Scientist: The target is the KTSC domain-containing protein from Chlamydiales bacterium 38-26, and the binder is an antibody Fv, numbered sequentially along each chain.

Target sequence: MENRKSITCGIGFADSEALSFKSDKDTVTVYLQAWNGVILKIEFIDYLCFFNLNTQYISDLCENSTGDLLQKVLDRHYQEIPFDHGYKLYQFIDISDDPVTEIVCKNLLITDVKDYP

Starting design, heavy then light: VH: EVQLVESGGGLVKPGGSLRLSCAASGFTISDKSMSWVRQTPEKRLEWVATIYGPKGFTYFPDSVQGRFTISRDNAKNSLYLQMNSLRAEDTAVYYCAREIVSLTEPKFLSWGQGTTVTVSS VL: DIVMTQTPLSLSVTPGQPASISCKSSQSLVDYQGRNYLNWYLQKPGQSPQLLIYLNTNRASGVPDRFSGSGSGTDFTLKISRVEAEDVGVYYCLQTMEPPHTFGGGTKVEIK

Modelled complex:
Amino acid sequence: MENRKSITCGIGFADSEALSFKSDKDTVTVYLQAWNGVILKIEFIDYLCFFNLNTQYISDLCENSTGDLLQKVLDRHYQEIPFDHGYKLYQFIDISDDPVTEIVCKNLLITDVKDYP
Amino acid sequence: EVQLVESGGGLVKPGGSLRLSCAASGFTISDKSMSWVRQTPEKRLEWVATIYGPKGFTYFPDSVQGRFTISRDNAKNSLYLQMNSLRAEDTAVYYCAREIVSLTEPKFLSWGQGTTVTVSS
Amino acid sequence: DIVMTQTPLSLSVTPGQPASISCKSSQSLVDYQGRNYLNWYLQKPGQSPQLLIYLNTNRASGVPDRFSGSGSGTDFTLKISRVEAEDVGVYYCLQTMEPPHTFGGGTKVEIK
């Protein structure tokens, strides 16, 4: 639980509003409106797991290299887990400091968009 | 052609008030993030205030929080800085700037020529 | 607040020679994806500041390729490969990683 690290970018996640959580077979896409009005597009490509409580307000986005959910997902994905598999647990955190959306994925991409689609 | 023209600077006593104006042309200010940046006599640059996007959130550093307000008049295509409780350390050239608030291209894109504020007894 | 420290305070450069300006931040300016939230500005005599470089390495429109930015995290460098007379002025770095956005103290570049 204490291996959780905040994802840093040029705009903080505190006081963000989740606009949507979208997924297809290959990608989870999250749109957040940041405190300053910028719309952030956060993409998780080739994800293994997407758990979502559909929470409106987000205080942080974190990565975790350990955890029960991550281990469970890796055990289902691999017969023998590679030492350098590269998967992490990404967690959207609510105001109560609880993970409310979780994605198992190797990386994420954060960009901004002019308009919310 | 994009232009930003500041006005309203002058000499004011400590504790006084002053309102700076910035007239914009060549673009519409109403949906843009706009900033004030000041340059002290020692040539230091200091960010002073921003009004963000069409929703108009405002943000100030601690040094001016509670004393300065930022606003815009979309009909006049103008940005304003209301400065109250002025102090000697507020003496500076005040620039109006268009701020691009972005993850991928954050910058102060366009700057005006500046207006001088002097706070002196 | 993130403190930005520029060195040197001034430079005298022979025309056609390189120049190098350092900017150090009190906190990391690199994000998870490797973006460095550092800009460089030039203020020519009698003018307002103008953007040279954003995100450490991207030249603004119209900026000559003799200007380049390098470094990462907390240590950044602006290089001018061949200084010209039009390059005189005060150079400022700016961090945009977190508010309040803060500038370096400036580096004055002069021609010998």
């Amino acid at each position: 639980m204490e291996n959780r690290k905040s994802i840093t970018c040029g705009i903080g996640f505190a006081d963000s509003e989740a606009l949507s959580f979208k997924s297809d077979k290959d990608t989870v896409t999250v749109y957040l409106q940041a405190w300053n009005g910028v719309i952030l597009k956060i993409e998780f490509i080739d994800y293994l797991c997407f758990f979502n409580l559909n929470t409106q307000y987000i205080s942080d986005l974190c990565e975790n290299s350990t955890g029960d959910l991550l281990q469970k997902v890796l055990d289902r994905h691999y017969q023998e887990i590679p030492f350098d598999h590269g998967y992490k647990l990404y967690q959207f955190i609510d105001i109560s400091d609880d993970p409310v959306t979780e994605i198992v994925c190797k990386n994420l991409l954060i960009t901004d968009v002019k308009d919310y689609p | 052609e994009v232009q930003l023209v500041e006005s309203g600077g002058g000499l004011v006593k400590p504790g006084g008030s002053l309102r700076l104006s910035c007239a914009a042309s060549g673009f519409t200010i109403s949906d843009k993030s706009m900033s004030w940046v000041r340059q002290t006599p020692e040539k230091r640059l200091e960010w002073v205030a921003t009004i963000y996007g069409p929703k108009g959130f405002t943000y100030f550093p601690d040094s001016v929080q509670g004393r300065f307000t930022i606003s815009r008049d979309n009909a006049k295509n103008s940005l304003y800085l209301q400065m109250n409780s002025l102090r000697a350390e507020d003496t500076a050239v005040y620039y109006c700037a268009r701020e691009i608030v972005s993850l991928t291209e954050p910058k102060f894109l366009s700057w005006g020529q500046g207006t001088t504020v002097t706070v002196s007894s | 607040d993130i403190v930005m420290t520029q060195t040197p305070l001034s430079l005298s450069v022979t025309p056609g020679q390189p120049a190098s300006i350092s900017c150090k931040s009190s906190q990391s300016l690199v994000d998870y994806q490797g973006r460095n939230y550092l800009n460089w500005y030039l203020q020519k005599p009698g003018q307002s500041p103008q953007l040279l470089i954003y995100l450490n390495t991207n030249r603004a429109s119209g900026v000559p390729d003799r200007f380049s930015g390098s470094g990462s995290g907390t240590d950044f460098t602006l290089k001018i490969s061949r200084v010209e007379a039009e390059d005189v002025g005060v150079y400022y770095c700016l961090q945009t990683m977190e508010p309040p956005h803060t500038f370096g103290g400036g580096t004055k570049v002069e021609i010998k």

How does it sit?

Colleague: It sits across the target's strands around 33-40 and 109-112 and the loop at 7-11. In CDR-H2, heavy Y52, F57 and Y59 pack on the target's W35, and heavy K55 H-bonds to Q33. In CDR-H3, heavy L103 packs among C9, G10, I11, L40, I110, T111 and D112. On the other side, light Y32 in CDR-L1 packs on I7 and L108, while light M97 and P99 in CDR-L3 pack on C9 and W35. No binder discussed here has been made or assayed; the structures and the binding effects are all computed.

Scientist: Start with heavy G53N/light R35K. Heavy G53, in CDR-H2, has no steady target contact; the side chain of light R35, in CDR-L1, H-bonds to the backbone of the target's I110. What is the verdict?

Colleague: Beneficial, by a large predicted margin, so both swaps carry forward in the new incumbent. Neither N53 nor K35 makes a steady contact, and the bond to I110 is gone. Heavy F57, though, now packs on the target's Q33, N36 and G37. That broader aromatic contact may be part of the gain, but the two swaps can't be separated.

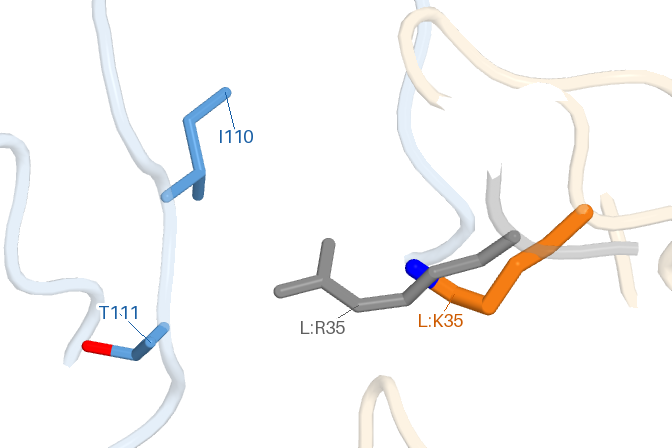
Close-up of light R35K near the target's I110 and T111, with the old side chain gray, the new one orange and the target's residues blue. In every panel, a dashed line is a polar contact in that particular model; the discussion ignores those that don't recur across predictions.

Scientist: Next, heavy F57T on its own. F57 is the CDR-H2 aromatic packing on the target's Q33, N36 and G37. Which way does binding move?

Colleague: Sharply downward, by prediction, so F57 stays. T57 can't be placed with any confidence, so its new contacts are unknown. Threonine is smaller and has no aromatic ring, so it probably covers this patch poorly.

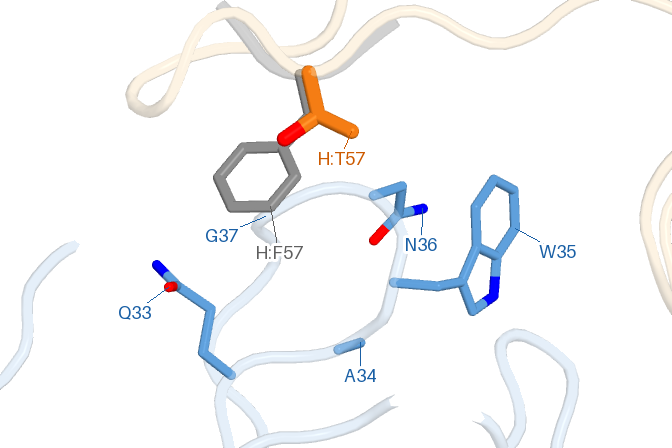
Close-up of heavy F57T, laid onto the earlier design's pose, with the target's Q33, A34, W35, N36 and G37.

Scientist: Then heavy F57Y/light K35L. F57 has the contacts just described, and K35 has no steady one. Is this pair likely to hurt the interaction?

Colleague: Yes, it is predicted to hurt it badly, and the incumbent stands. Y57 still packs on N36 and G37 but no longer on the target's Q33, and L35 touches nothing steadily. Elsewhere, light Y32 loses its backbone H-bond to T8 and heavy L103 comes off G10, while heavy V101 gains packing on V38. Tyrosine's added hydroxyl may suit this spot less well than a plain ring, but L35 could be the culprit instead.

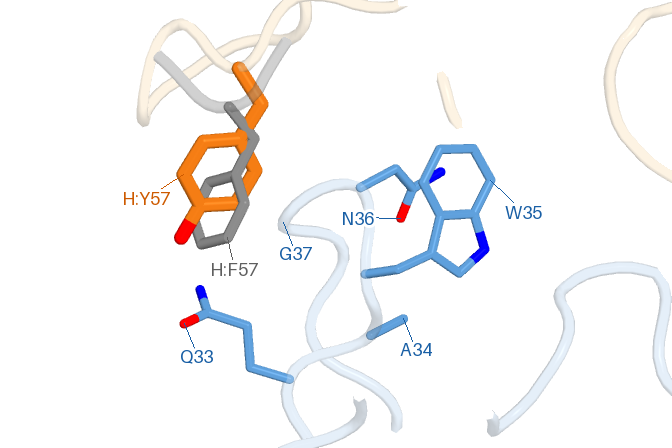
Close-up of heavy F57Y with the target's Q33, A34, W35, N36 and G37.

Scientist: Now heavy L109E. L109 is in CDR-H3, with no steady target contact. Better binder, worse binder, or equivalent?

Colleague: Better binder, by prediction, and a plain gain, so E109 joins the incumbent. E109 doesn't touch the target either, and the contacts don't explain the improvement. As the only swap, it does get the credit.

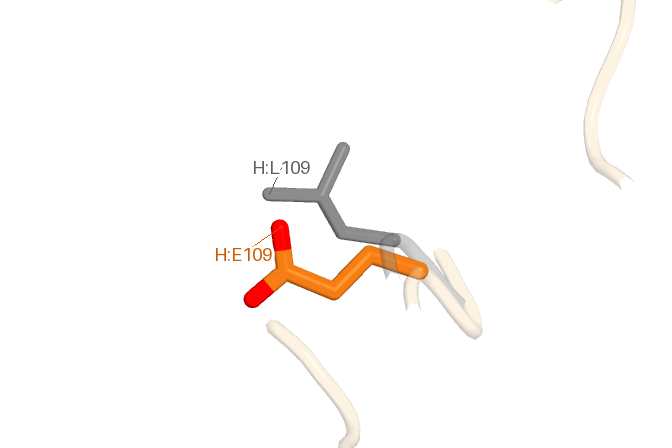
Close-up of heavy L109E, with no target residue close enough to be drawn.

Scientist: Heavy Y52R/heavy V101I? Y52, in CDR-H2, packs on the target's W35 and N36. V101, in CDR-H3, lightly meets N36, V38 and D112.

Colleague: The predicted verdict is detrimental, and strongly so; both swaps are dropped. R52 packs on G37 and V38 instead of W35 and N36, while I101 keeps the same light touches. Heavy F57 also comes off the target's Q33, and heavy L103 off C9. A charged, non-aromatic arginine is probably a poor stand-in for a tyrosine ring against W35, though the pairing leaves I101's share open.

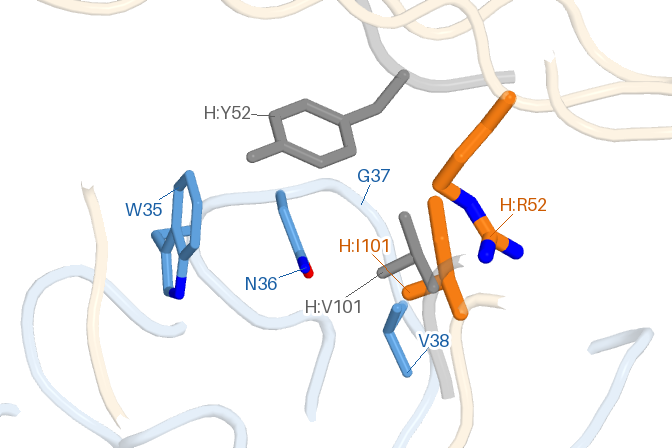
Close-up of heavy Y52R/heavy V101I with the target's W35, N36, G37 and V38.

Scientist: Heavy T104S/light Q33D next. T104, in CDR-H3, has a slight contact with the target's D112, and light Q33, in CDR-L1, a slight one with L109. Any change in direction?

Colleague: Downward, with a large predicted loss, so the incumbent is unchanged. Neither S104 nor D33 holds a steady contact. Light D31 gains side-chain H-bonds to the backbone of T8 and C9, but light V30 loses its backbone H-bond to T8. Both new side chains are smaller, which may be why those light touches vanish; which swap costs more is unknown.

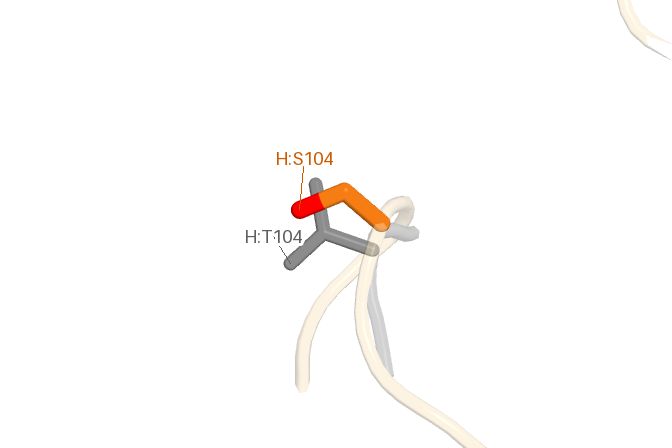
Close-up of heavy T104S, with no target residue close enough to be drawn.

Scientist: What about light V30L/light L38V, both in CDR-L1? V30 makes a backbone H-bond to the target's T8, and L38 has no steady contact. Would this pair hurt the interaction?

Colleague: No, binding is predicted to stay about the same, and the swaps aren't adopted. L30 keeps the backbone H-bond to T8, and V38 still touches nothing steadily. The one loss is light D31's packing on C9. All four side chains are nonpolar, so the chemistry hardly changes.

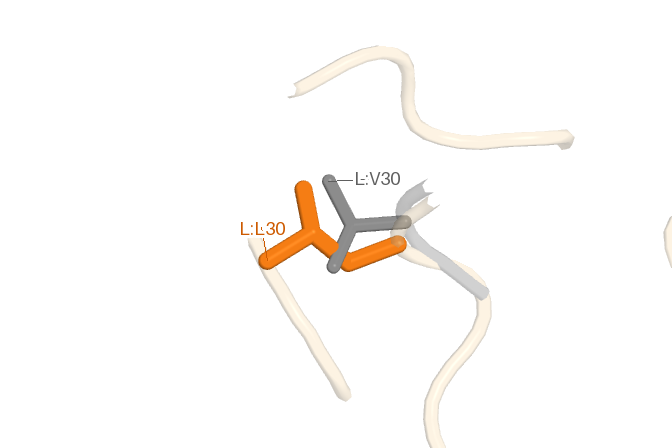
Close-up of light V30L, with no target residue close enough to be drawn.

Scientist: Evaluate heavy S30G. S30 is in CDR-H1, with no steady target contact.

Colleague: Equivalent, by prediction, so S30 stays. G30 has no steady contact either. Heavy K55 picks up packing on G37, and light D31 loses its packing on C9. With no contact at stake at position 30, a flat result is unsurprising.

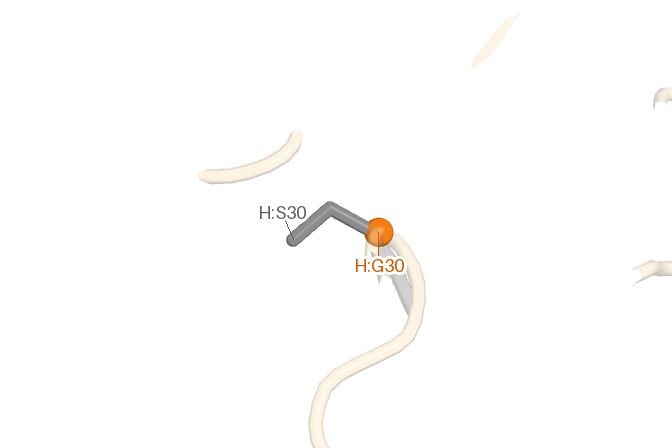
Close-up of heavy S30G, with no target residue close enough to be drawn.

Scientist: Verdict on heavy P54D/light P99A? Heavy P54, in CDR-H2, has no steady contact, while light P99, in CDR-L3, packs on the target's W35.

Colleague: Beneficial, a plain predicted improvement, and both swaps enter the incumbent. D54 makes no steady contact, and A99 still packs on W35 despite being smaller. Light D31 loses its packing on C9. Nothing in the contacts accounts for the gain, and the two swaps share the credit.

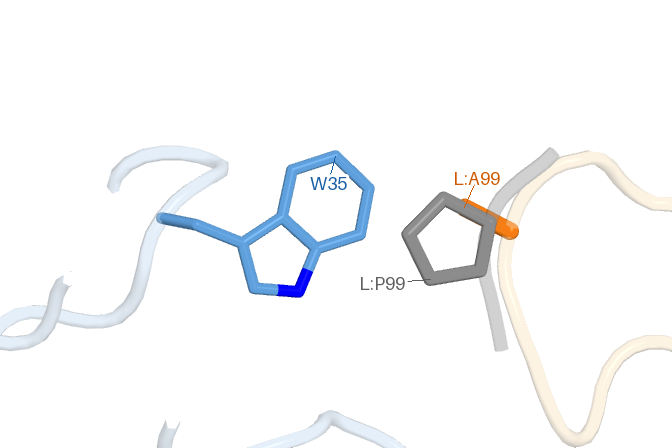
Close-up of light P99A with the target's W35.

Scientist: Heavy F57A/light M97S. F57 now packs on the target's Q33, W35, N36 and G37, and M97, in CDR-L3, on T8 and C9. Which direction?

Colleague: Downward, and far so, by prediction; the variant is rejected. A57 only grazes W35, and S97 only grazes G10. Heavy D54 and K55 both gain H-bonds to the target's Q33, apparently without making up the loss. Two sizeable nonpolar side chains shrink at once, which probably strips away packing, but the split between them is unresolved.

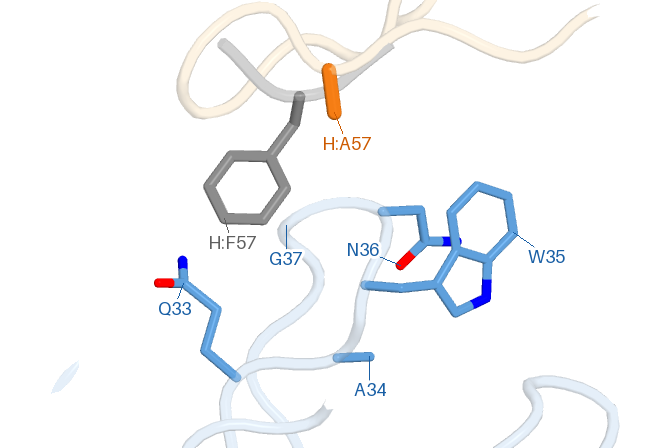
Close-up of heavy F57A with the target's Q33, A34, W35, N36 and G37.

Scientist: Heavy F57Y/heavy V101I, then. F57 packs as before, and V101 has its light touches on N36, V38 and D112. Is that likely to hurt?

Colleague: Yes, binding is predicted to be worse, though not drastically, and the incumbent holds. Yet Y57 keeps all four packing partners and adds an H-bond to the target's Q33, and I101 packs on V38. On contacts alone this looks like a gain, so they don't explain the result.

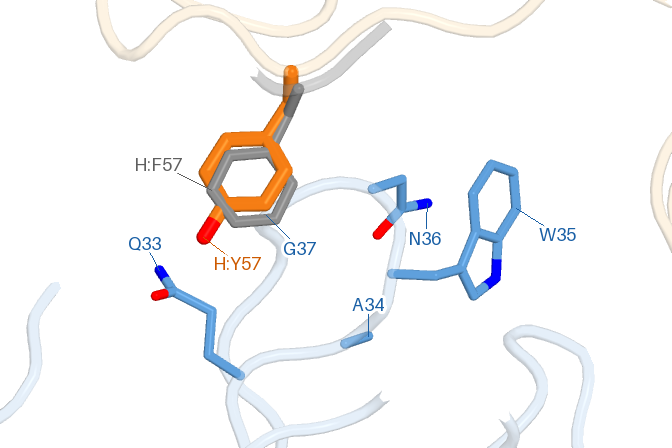
Close-up of heavy F57Y with the target's Q33, A34, W35, N36 and G37.

Scientist: Now heavy L103R alone. L103, in CDR-H3, packs on C9, G10, I11, I110, T111 and D112, and its backbone H-bonds to D112. Better, worse, or equivalent?

Colleague: Worse binder, by a large predicted margin, so L103 stays. R103 forms a salt bridge with D112, H-bonds to the backbone of C9 and I110, and keeps its own backbone bond to D112. It still packs on C9, I11 and I110, but no longer on G10 or T111. Placing a charge where a nonpolar side chain was packed probably costs more than the new polar contacts return.

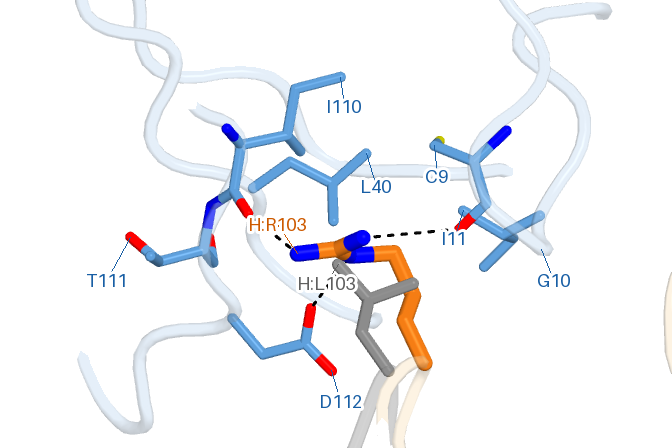
Close-up of heavy L103R with the target's C9, G10, I11, L40, I110, T111 and D112.

Scientist: Heavy Y59F/light D31H? Y59, in CDR-H2, packs on the target's W35. D31, in CDR-L1, lightly meets T8, C9 and G10.

Colleague: Detrimental, with a large predicted drop; neither swap is kept. Neither F59 nor H31 can be placed reliably, so the contacts offer no explanation and the blame can't be divided.

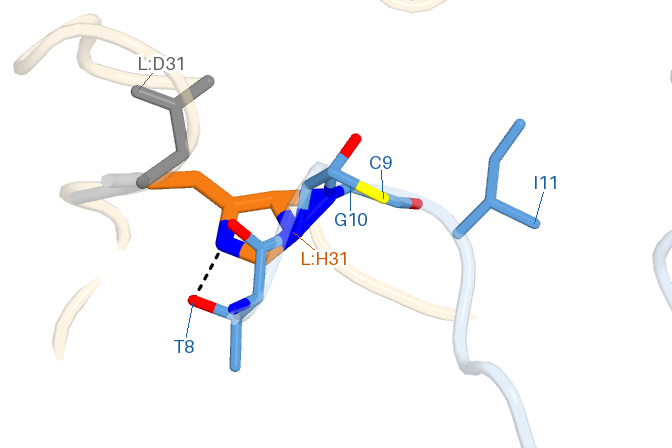
Close-up of light D31H with the target's T8, C9, G10 and I11.

Scientist: And light M97L, where M97 packs on T8 and C9?

Colleague: No directional change is predicted, so M97 stays. L97 packs on T8 but not C9, and the backbone H-bonds from light V30 and Y32 to T8 disappear. Leucine is also nonpolar and of similar size, which may be why binding holds level.

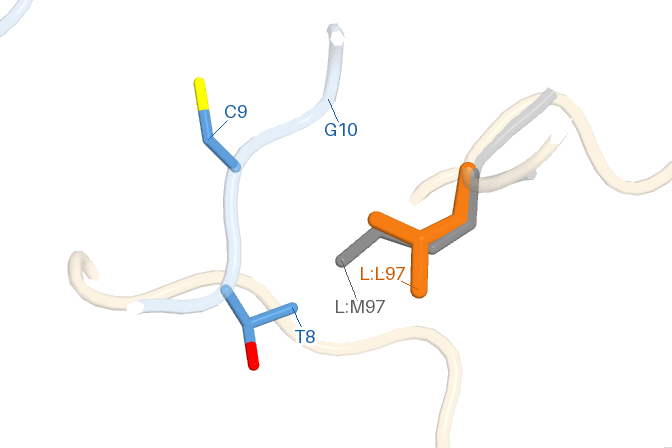
Close-up of light M97L with the target's T8, C9 and G10.

Scientist: Which design is best overall, then?

Colleague: The incumbent with heavy G53N, P54D and L109E plus light R35K and P99A. It is predicted to bind far better than the starting design, and its modelled interface is confident.

Final design, heavy then light: VH: EVQLVESGGGLVKPGGSLRLSCAASGFTISDKSMSWVRQTPEKRLEWVATIYNDKGFTYFPDSVQGRFTISRDNAKNSLYLQMNSLRAEDTAVYYCAREIVSLTEPKFESWGQGTTVTVSS VL: DIVMTQTPLSLSVTPGQPASISCKSSQSLVDYQGKNYLNWYLQKPGQSPQLLIYLNTNRASGVPDRFSGSGSGTDFTLKISRVEAEDVGVYYCLQTMEAPHTFGGGTKVEIK

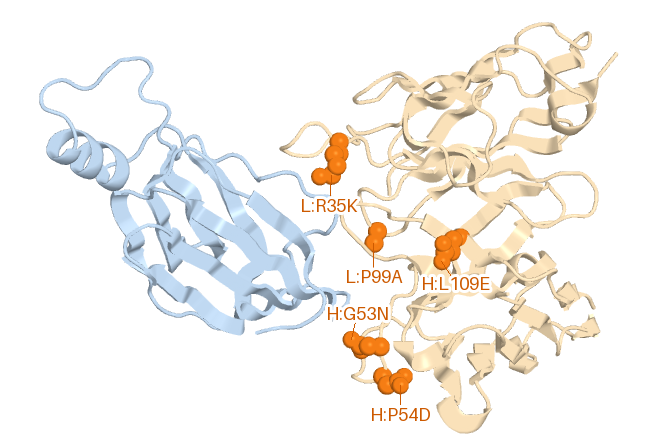
The whole final complex, target pale blue and binder pale orange, with the side chains that differ from the start as orange spheres.

Scientist: So what does this target want from a binder?

Colleague: The predictions favor an aromatic CDR-H2 surface over the target's W35 and N36. Heavy F57 is the clearest case: threonine alone is far worse, and alanine fails alongside M97S. Tyrosine also loses both times, but always with a partner, so phenylalanine is the safer choice rather than a proven need. Heavy Y52 and Y59 pack on W35 too, and the variants changing them do badly, again with other swaps present.

In CDR-H3, heavy L103 should stay nonpolar. It fills the area around C9, G10, I11 and I110, and arginine there is far worse even with a salt bridge to D112.

On the light chain, Y32 packs on I7, L108 and I110 and H-bonds to T8, so it looks worth keeping, though no swap tests it. Position 97 accepts methionine or leucine; serine is doubtful. Alanine at 99 is enough to pack on W35.

Positions off the contact surface matter as well: heavy L109E helps by itself, while G53N and P54D appear only in improved pairs. What to avoid is shrinking F57, putting a charge at 103, or trusting an added H-bond to signal better binding.